Researcher: The target is the S-adenosylmethionine decarboxylase proenzyme from Marininema, and the design is a 90-residue minibinder.

Target sequence: MEEYSTFGRHVAMDAWGVDFGLLNDATTLEKHMKDAAEKSGATVLSSQAKVFDPQGATVLVLLSESHISIHTYPEKGFAALDCYTCGYDVDPMVAIQYMLTVLKPTQAFEKVMRRGDGPIEVVKPVSPVKKRLVHQ

Starting binder: GFLDDFAAAMRALFFDFSGISGSLSPEEKYEFVLDEMDEFYDEEKAALLEEAAENGVSEEEVDALLEEMLDIYVEMRRELKDAFYAARNQ

Structure prediction before any mutation:
Amino acid sequence: MEEYSTFGRHVAMDAWGVDFGLLNDATTLEKHMKDAAEKSGATVLSSQAKVFDPQGATVLVLLSESHISIHTYPEKGFAALDCYTCGYDVDPMVAIQYMLTVLKPTQAFEKVMRRGDGPIEVVKPVSPVKKRLVHQ
Amino acid sequence: GFLDDFAAAMRALFFDFSGISGSLSPEEKYEFVLDEMDEFYDEEKAALLEEAAENGVSEEEVDALLEEMLDIYVEMRRELKDAFYAARNQ
Repeated sequence: MEEYSTFGRHVAMDAWGVDFGLLNDATTLEKHMKDAAEKSGATVLSSQAKVFDPQGATVLVLLSESHISIHTYPEKGFAALDCYTCGYDVDPMVAIQYMLTVLKPTQAFEKVMRRGDGPIEVVKPVSPVKKRLVHQ
Repeated sequence: GFLDDFAAAMRALFFDFSGISGSLSPEEKYEFVLDEMDEFYDEEKAALLEEAAENGVSEEEVDALLEEMLDIYVEMRRELKDAFYAARNQ
């Protein structure tokens, strides 16, 4: 480890309207979660998946850079995800966006937090104008 | 095509970075552009899915496009991050 940094970025994301079968398939979710982490540039160390009775799953993926996790409520079409990574080289939002392409929710809500550099800060835009640049 | 237009628009968000209020810190500008990229990306995915449903585009074709869009998104976020750290250091 070079110079230690306590800086990290933490993304929490709630996904609604997700397919029951996918949310209840811990093995498939575990594969996707590891793929998501790798896409973000993270190094996967290990993972665990737990299936709950009567339904639902939790997947935890340990990364060299911290973790990504998902908790599912198939009966509600709901998944709660979070990805926390230390340092600047891994982008946890990439992992979360990868999982969004997999889960295909009808609605998603996220918060991004900066940690380890003063108070925990919820990140938001500071812009007077929001425009669609691609739609001229 | 669609993917080329998407990539160009993502890159335009990156260059609009200098047009944001001059009173913002480099960190604030960086976070602004990240948020704009994420909002744009989410809206474009939704538009693709809507158009695919309207035109009967196969799920396989849609998944391939979504994967390409993700690759572009990942690259653009990495480029923005590199530019931010270069600017932050000097």

How does it sit?

Modeller: All structures and binding outcomes here are computed, not measured. The binder presents its second and third helices. Its Tyr41, Leu70, Tyr73 and Val74 rest against a target helix bearing Val94, Gln97 and Tyr98, while its Asp63, Asp71 and Arg77 pair with the target's Lys104, Lys39 and Asp91, respectively.

Researcher: Take the binder swaps Glu27 to Asp, Phe40 to Trp and Tyr73 to Met. Glu27 has no steady partner, Phe40 leans on target Arg132, and Tyr73 on target Val94 and Gln97. Would this be a step backward?

Modeller: Yes, predicted binding worsens sharply, and no reliable pose emerges. Losing the tyrosine ring may matter, but the swaps cannot be separated.

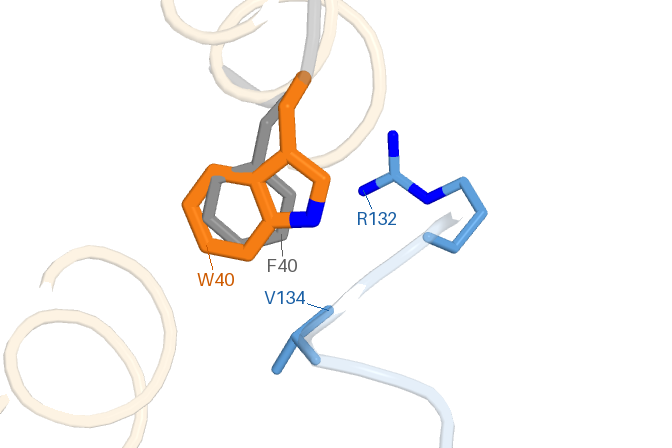
Phe40 to Trp near Arg132 and Val134, with the old side chain gray, the new one orange and target residues blue. Throughout, dashed lines are the polar contacts of just the one model drawn; the text counts only contacts that most of the models share.

Researcher: Next are Leu13 to Ile and Asp16 to Glu in the first helix, neither in steady contact, plus Glu44 to Met, where the glutamate grazes target Arg132. True or false: these cost binding.

Modeller: False; predicted binding improves, and this variant becomes the incumbent, the design to beat. The pose shifts and Glu16 meets target His135, perhaps through its longer reach. Ile13 and Met44 make no lasting contact, and no single swap can take the credit.

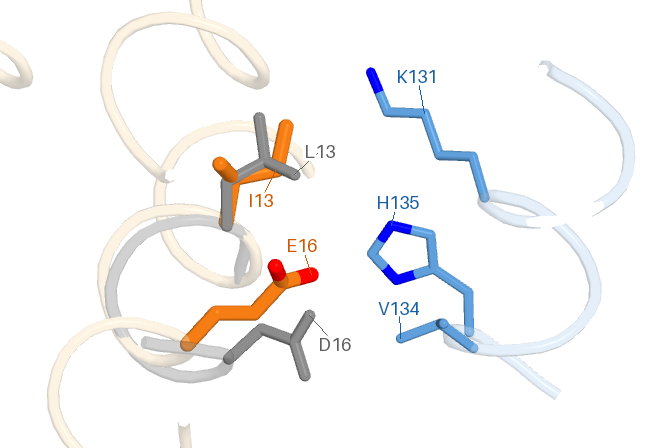
Asp16 to Glu and Leu13 to Ile, with target Lys131, Val134 and His135.

Researcher: Binder Glu27 now rests on target Tyr88, and Tyr73 still on Val94 and Gln97. Is Glu27 to Lys with Tyr73 to Leu an upgrade?

Modeller: No, it is a steep predicted downgrade, with no trustworthy placement. Leucine may not replace the ring's broad surface, though the charge reversal could also be responsible.

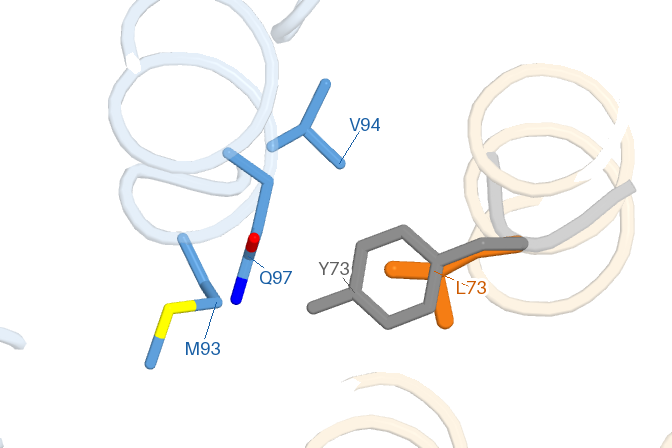
Tyr73 to Leu beside target Met93, Val94 and Gln97.

Researcher: In the third helix, Arg77 forms a salt bridge with target Asp91, touches Met93 and lies near the like-charged Arg9. Does Arg77 to Pro raise, lower or preserve binding?

Modeller: It lowers predicted binding greatly, leaving the pose uncertain. Proline removes the charge and lacks the backbone NH a helix needs, so both bridge and helix probably suffer.

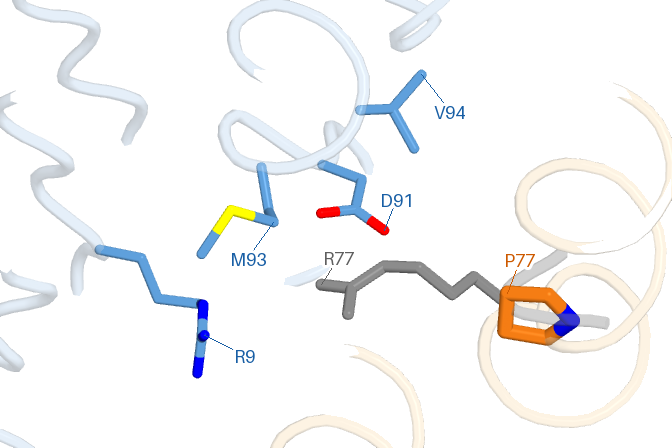
Arg77 to Pro among target Arg9, Asp91, Met93 and Val94.

Researcher: Asp63 pairs with target Lys104, and Lys81 lies against target Asp89, hydrogen-bonding to its backbone. Should Asp63 to Glu with Lys81 to Tyr be avoided?

Modeller: Yes, computed binding drops heavily, with no dependable pose. Glutamate keeps its charge, so I suspect the tyrosine, which takes a positive group away from an acidic loop.

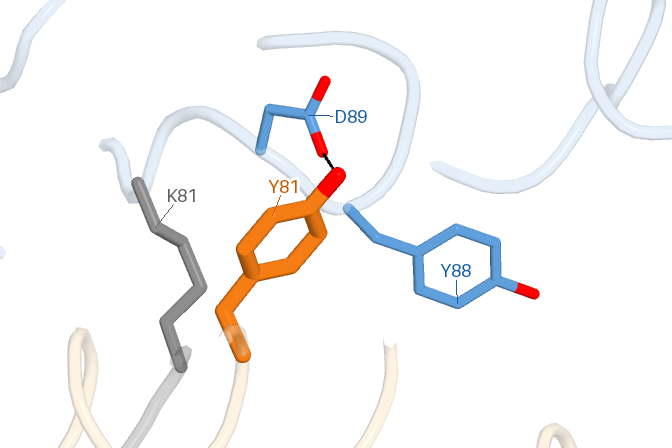
Lys81 to Tyr beside target Tyr88 and Asp89.

Researcher: Would Ser25 to Gln, Glu43 to Trp and Glu59 to Tyr help or hurt? Of the three, only Glu59 even brushes the target, at Lys104.

Modeller: They hurt badly in the prediction. None of the new side chains finds a steady partner, and the contacts do not explain so large a loss.

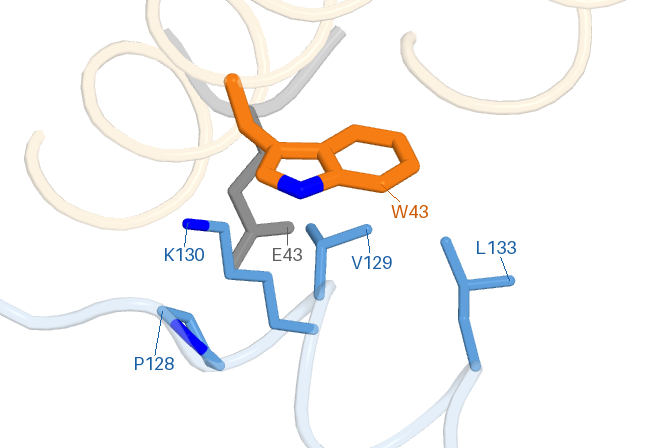
Glu43 to Trp with target Pro128, Val129, Lys130 and Leu133.

Researcher: Asp5 has no steady contact, while Asp42 hydrogen-bonds to target Gln97 close to target Glu110. Would Asp5 to Glu with Asp42 to Asn set the binder back?

Modeller: No, it is a predicted step forward and the new incumbent. Asn42 keeps the Gln97 bond, and its neutral amide plausibly relieves repulsion from Glu110, though Glu5, still without a partner, comes along too. As the pose shifts, binder Glu31 and Asp35 engage target Arg9, while Asp71 loses its bridge to Lys39 and Arg77 leaves Met93.

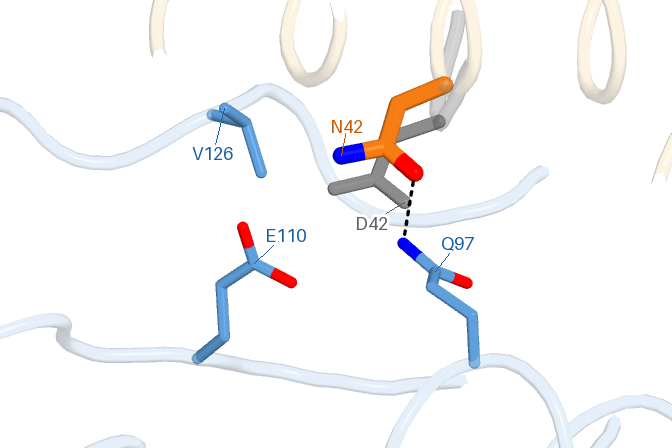
Asp42 to Asn near target Gln97, Glu110 and Val126.

Researcher: Ala9 has no steady contact, Asp35 bridges target Arg9 and Arg114 and touches Val123, and Arg77 bridges Asp91. True or false: Ala9 to Gly, Asp35 to Gln and Arg77 to Ile cost binding.

Modeller: True, much predicted binding is lost, along with any clear pose. Isoleucine cannot pair with Asp91, a likely cause, although glutamine also gives up a charge and glycine can loosen a helix.

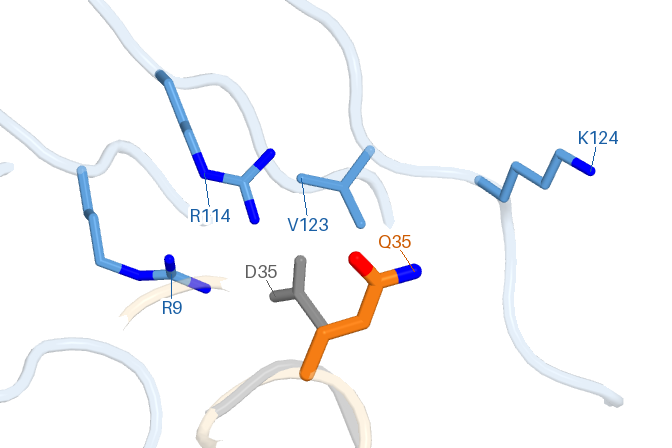
Asp35 to Gln with target Arg9, Arg114, Val123 and Lys124.

Researcher: Glu31, in the second helix, sits against target Phe7 and pairs with Arg9 and Arg114. Is Glu31 to Lys an improvement on the incumbent?

Modeller: No, it is a major downgrade by prediction, with no settled pose. A positive side chain facing those arginines presumably turns attraction into repulsion.

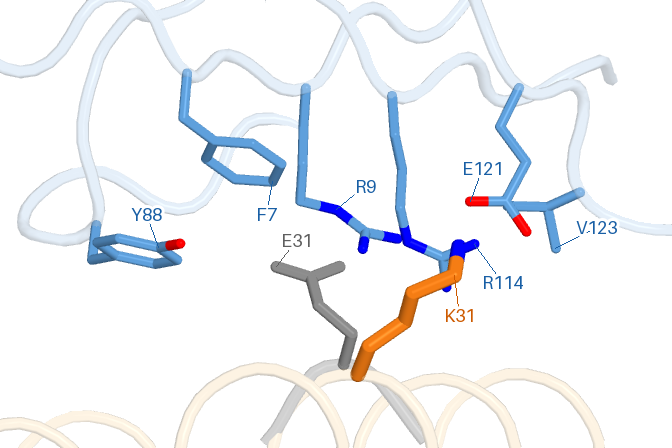
Glu31 to Lys near target Phe7, Arg9 and Arg114.

Researcher: Asn42 bonds to target Gln97, Val62 has no steady partner, and Lys81 holds target Asp89. Where do Asn42 to Leu, Val62 to Ile and Lys81 to Glu take binding?

Modeller: Far lower, as modelled, and the binder cannot be placed reliably. Leucine's side chain cannot hydrogen-bond, and glutamate would face another acid; either could be enough.

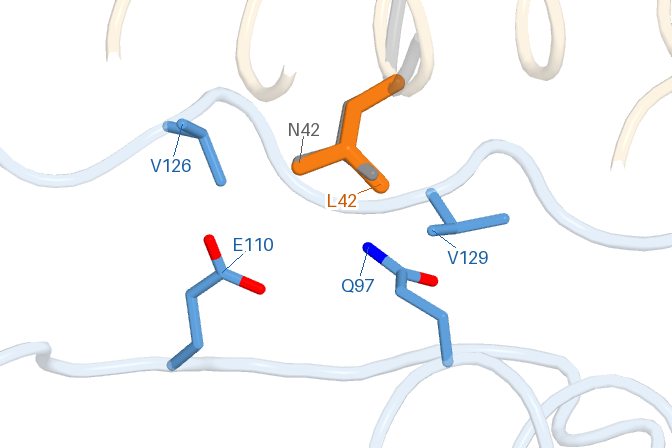
Asn42 to Leu with target Gln97, Glu110, Val126 and Val129.

Researcher: Asp38, in the second helix, lies against target Met93. Should Asp38 to Asn be avoided?

Modeller: No, it boosts predicted binding and becomes the incumbent. Asn38 keeps Met93 and adds hydrogen bonds to target Gln97 and Glu110. This lone swap suggests the site prefers an amide, which can donate to Glu110 where aspartate would repel it. The pose shifts, with binder Glu59 now bridging Lys104 and Lys81 bridging Asp89, while Asp35 releases Arg9.

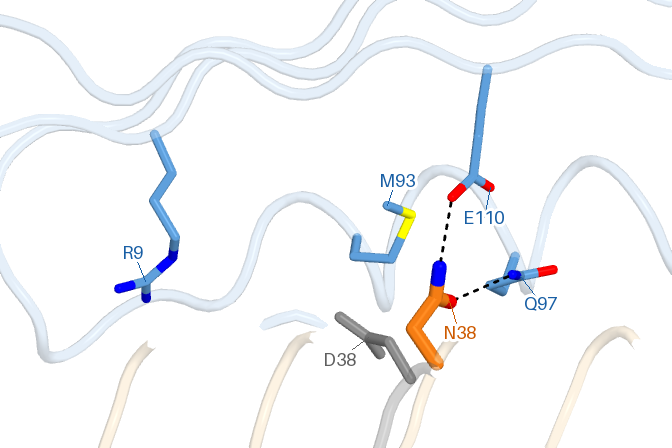
Asp38 to Asn among target Arg9, Met93, Gln97 and Glu110.

Researcher: Would Glu5 to Asp with Arg77 to Trp help or hurt? Glu5 has no regular partner, and Arg77 still pairs with target Asp91.

Modeller: Hurt, severely, in the prediction, and no convincing pose remains. Asp5 merely restores the starting residue, so the lost salt bridge is the likelier cause.

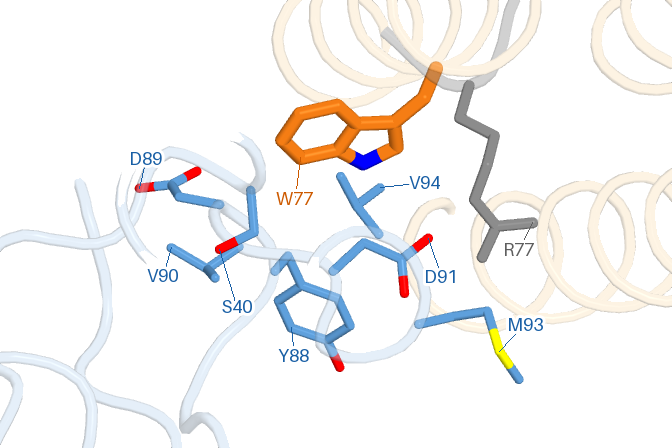
Arg77 to Trp near target Ser40, Asp89, Asp91 and Val94.

Researcher: Now take Arg77 to Trp, Lys81 to Arg and Tyr85 to Lys. Arg77 holds target Asp91, Lys81 bridges Asp89, and both Lys81 and Tyr85 bond to Asp89's backbone. A step backward?

Modeller: Yes, computed binding is far worse. In a shifted pose, Trp77 lies against target Ser40 and the Asp89 to Asp91 stretch, Arg81 only touches Asp89, and Lys85 pairs with Glu2 and Asp89. Binder Asn38 loses its hydrogen bonds. The added packing apparently cannot replace those polar links and the Asp91 bridge.

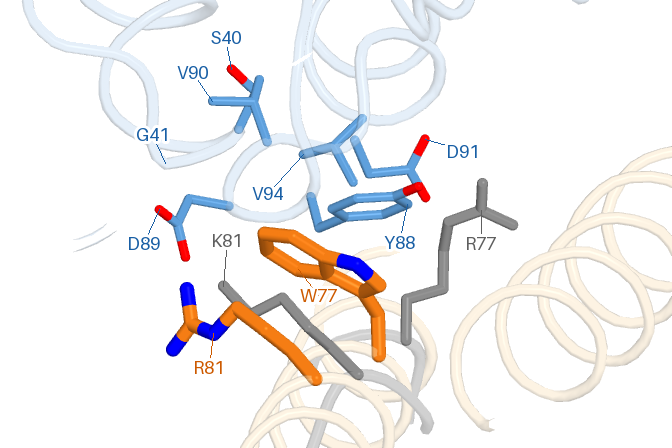
Arg77 to Trp and Lys81 to Arg, with target Ser40, Asp89, Val90 and Asp91.

Researcher: Asp35 pairs with target Arg114 and touches Val123, Asp71 skims Lys39, and Tyr85 bonds to the Asp89 backbone. True or false: Asp35 to Gln, Asp71 to Glu and Tyr85 to Lys cost binding.

Modeller: False; predicted binding is roughly retained, and the incumbent stays. Gln35 rests on target Val123 and Val126, Glu71 has no steady partner, and Lys85 takes over the Asp89 bridge from Lys81. Gains and losses may simply cancel.

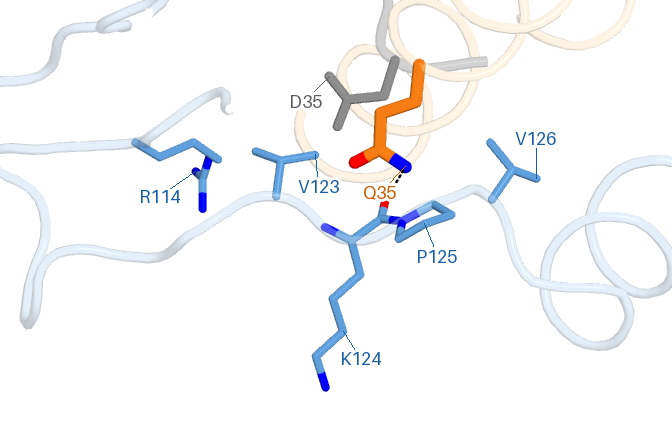
Asp35 to Gln with target Arg114, Val123 and Val126.

Researcher: Is Glu59 to Lys, Tyr73 to Met and Arg77 to Pro an upgrade? The originals contact target Lys104, the Val94 and Gln97 patch, and Asp91, respectively.

Modeller: No, it is a large predicted downgrade without a credible pose. The proline is damaging even alone, so this says little about the other swaps.

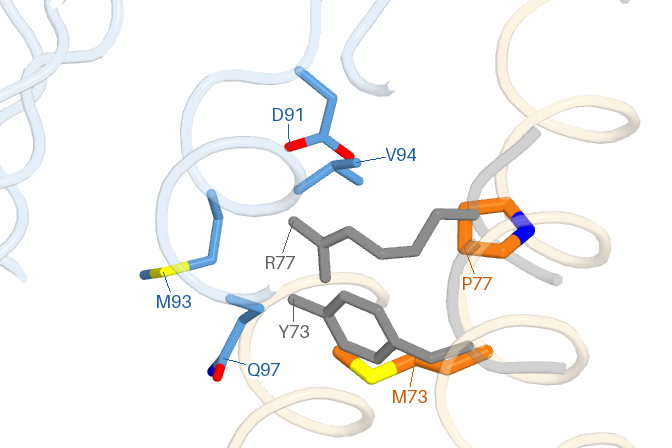
Tyr73 to Met and Arg77 to Pro, with target Asp91, Met93, Val94 and Gln97.

Researcher: Leu34 lightly touches target Arg9 and Asp91, and Lys81 grips Asp89. Does Leu34 to Ile with Lys81 to Arg raise, lower or preserve binding?

Modeller: It lowers modelled binding considerably. Ile34 makes the same faint contacts, and Arg81 keeps the backbone bond but not the salt bridge. Branched isoleucine may suit the helix less well, but the contacts give no clear explanation.

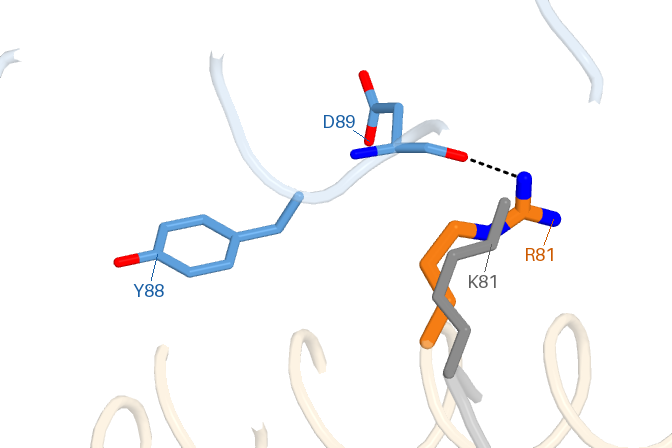
Lys81 to Arg beside target Tyr88 and Asp89.

Researcher: Should Asp35 to Gln with Lys81 to Arg be avoided? The old residues bridge target Arg114 and Asp89, respectively.

Modeller: Not necessarily; it is about neutral in the prediction, so the incumbent stands. Gln35 leans on target Val126, and Arg81 again keeps the backbone bond without the bridge. Neither salt bridge seems essential, which casts more suspicion on Ile34 in the previous variant.

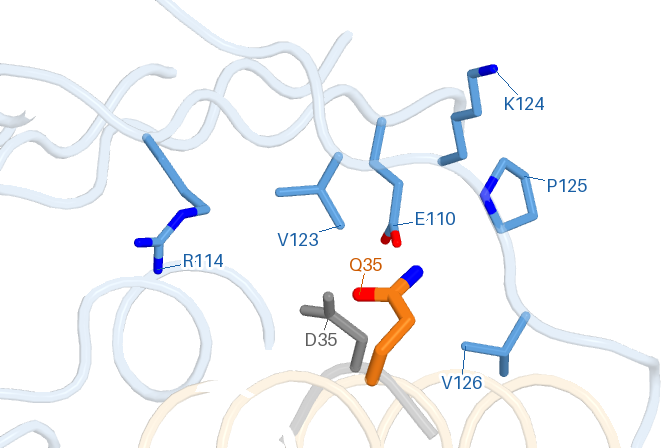
Asp35 to Gln near target Arg114, Val123 and Val126.

Researcher: Glu31 touches target Phe7 and bridges Arg9 and Arg114, Phe40 now lacks a steady partner, and Lys81 holds Asp89. Would Glu31 to Asp, Phe40 to Tyr and Lys81 to Arg help or hurt?

Modeller: They hurt predicted binding greatly. Asp31 keeps its bridges but loses Phe7, Tyr40 finds no partner, and Arg81 merely touches Asp89. Binder Asn38 also loses its bond to Gln97. The shorter acid may pull the helix out of position, though no variant isolates it.

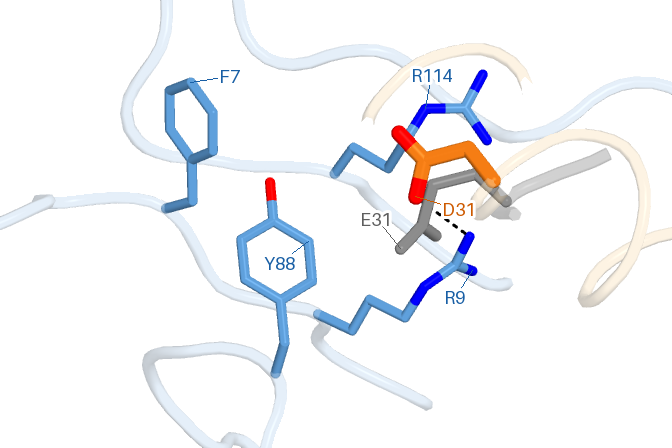
Glu31 to Asp with target Phe7, Arg9, Tyr88 and Arg114.

Researcher: Which design is best overall?

Modeller: The incumbent, carrying Asp5 to Glu, Leu13 to Ile, Asp16 to Glu, Asp38 to Asn, Asp42 to Asn and Glu44 to Met. It is predicted to bind far better than the start, with a confidently modelled interface.

Final binder: GFLDEFAAAMRAIFFEFSGISGSLSPEEKYEFVLDEMNEFYNEMKAALLEEAAENGVSEEEVDALLEEMLDIYVEMRRELKDAFYAARNQ

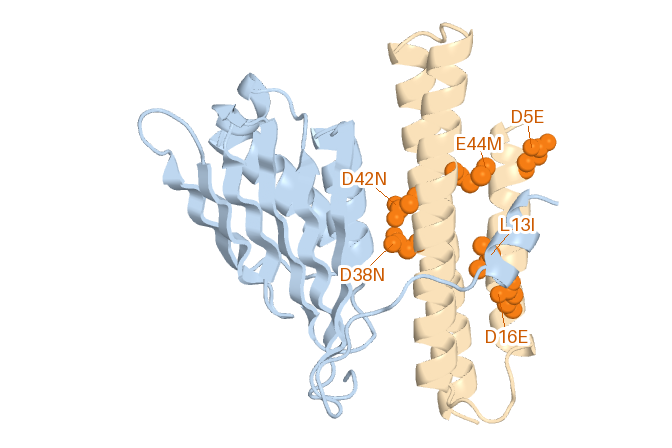
The final complex, with the target pale blue, the binder pale orange and changed side chains as orange spheres.

Researcher: What does this target want from a binder?

Modeller: The predictions favor neutral amides at binder positions 38 and 42, facing target Gln97 and Glu110, and glutamate at 31, against Phe7, Arg9 and Arg114. They favor arginine at 77 for Asp91, and a positive residue at 81 for Asp89, with lysine the safer choice. Binder Leu70, Tyr73 and Val74 cover the target helix around Val94 and Gln97; keeping the ring at 73 looks prudent, though it is never swapped alone. Positions 35, 71 and 85 appear more forgiving. The predictions argue against acids near Glu110, a positive charge at 31, and trading Arg77 for proline or a hydrophobic side chain.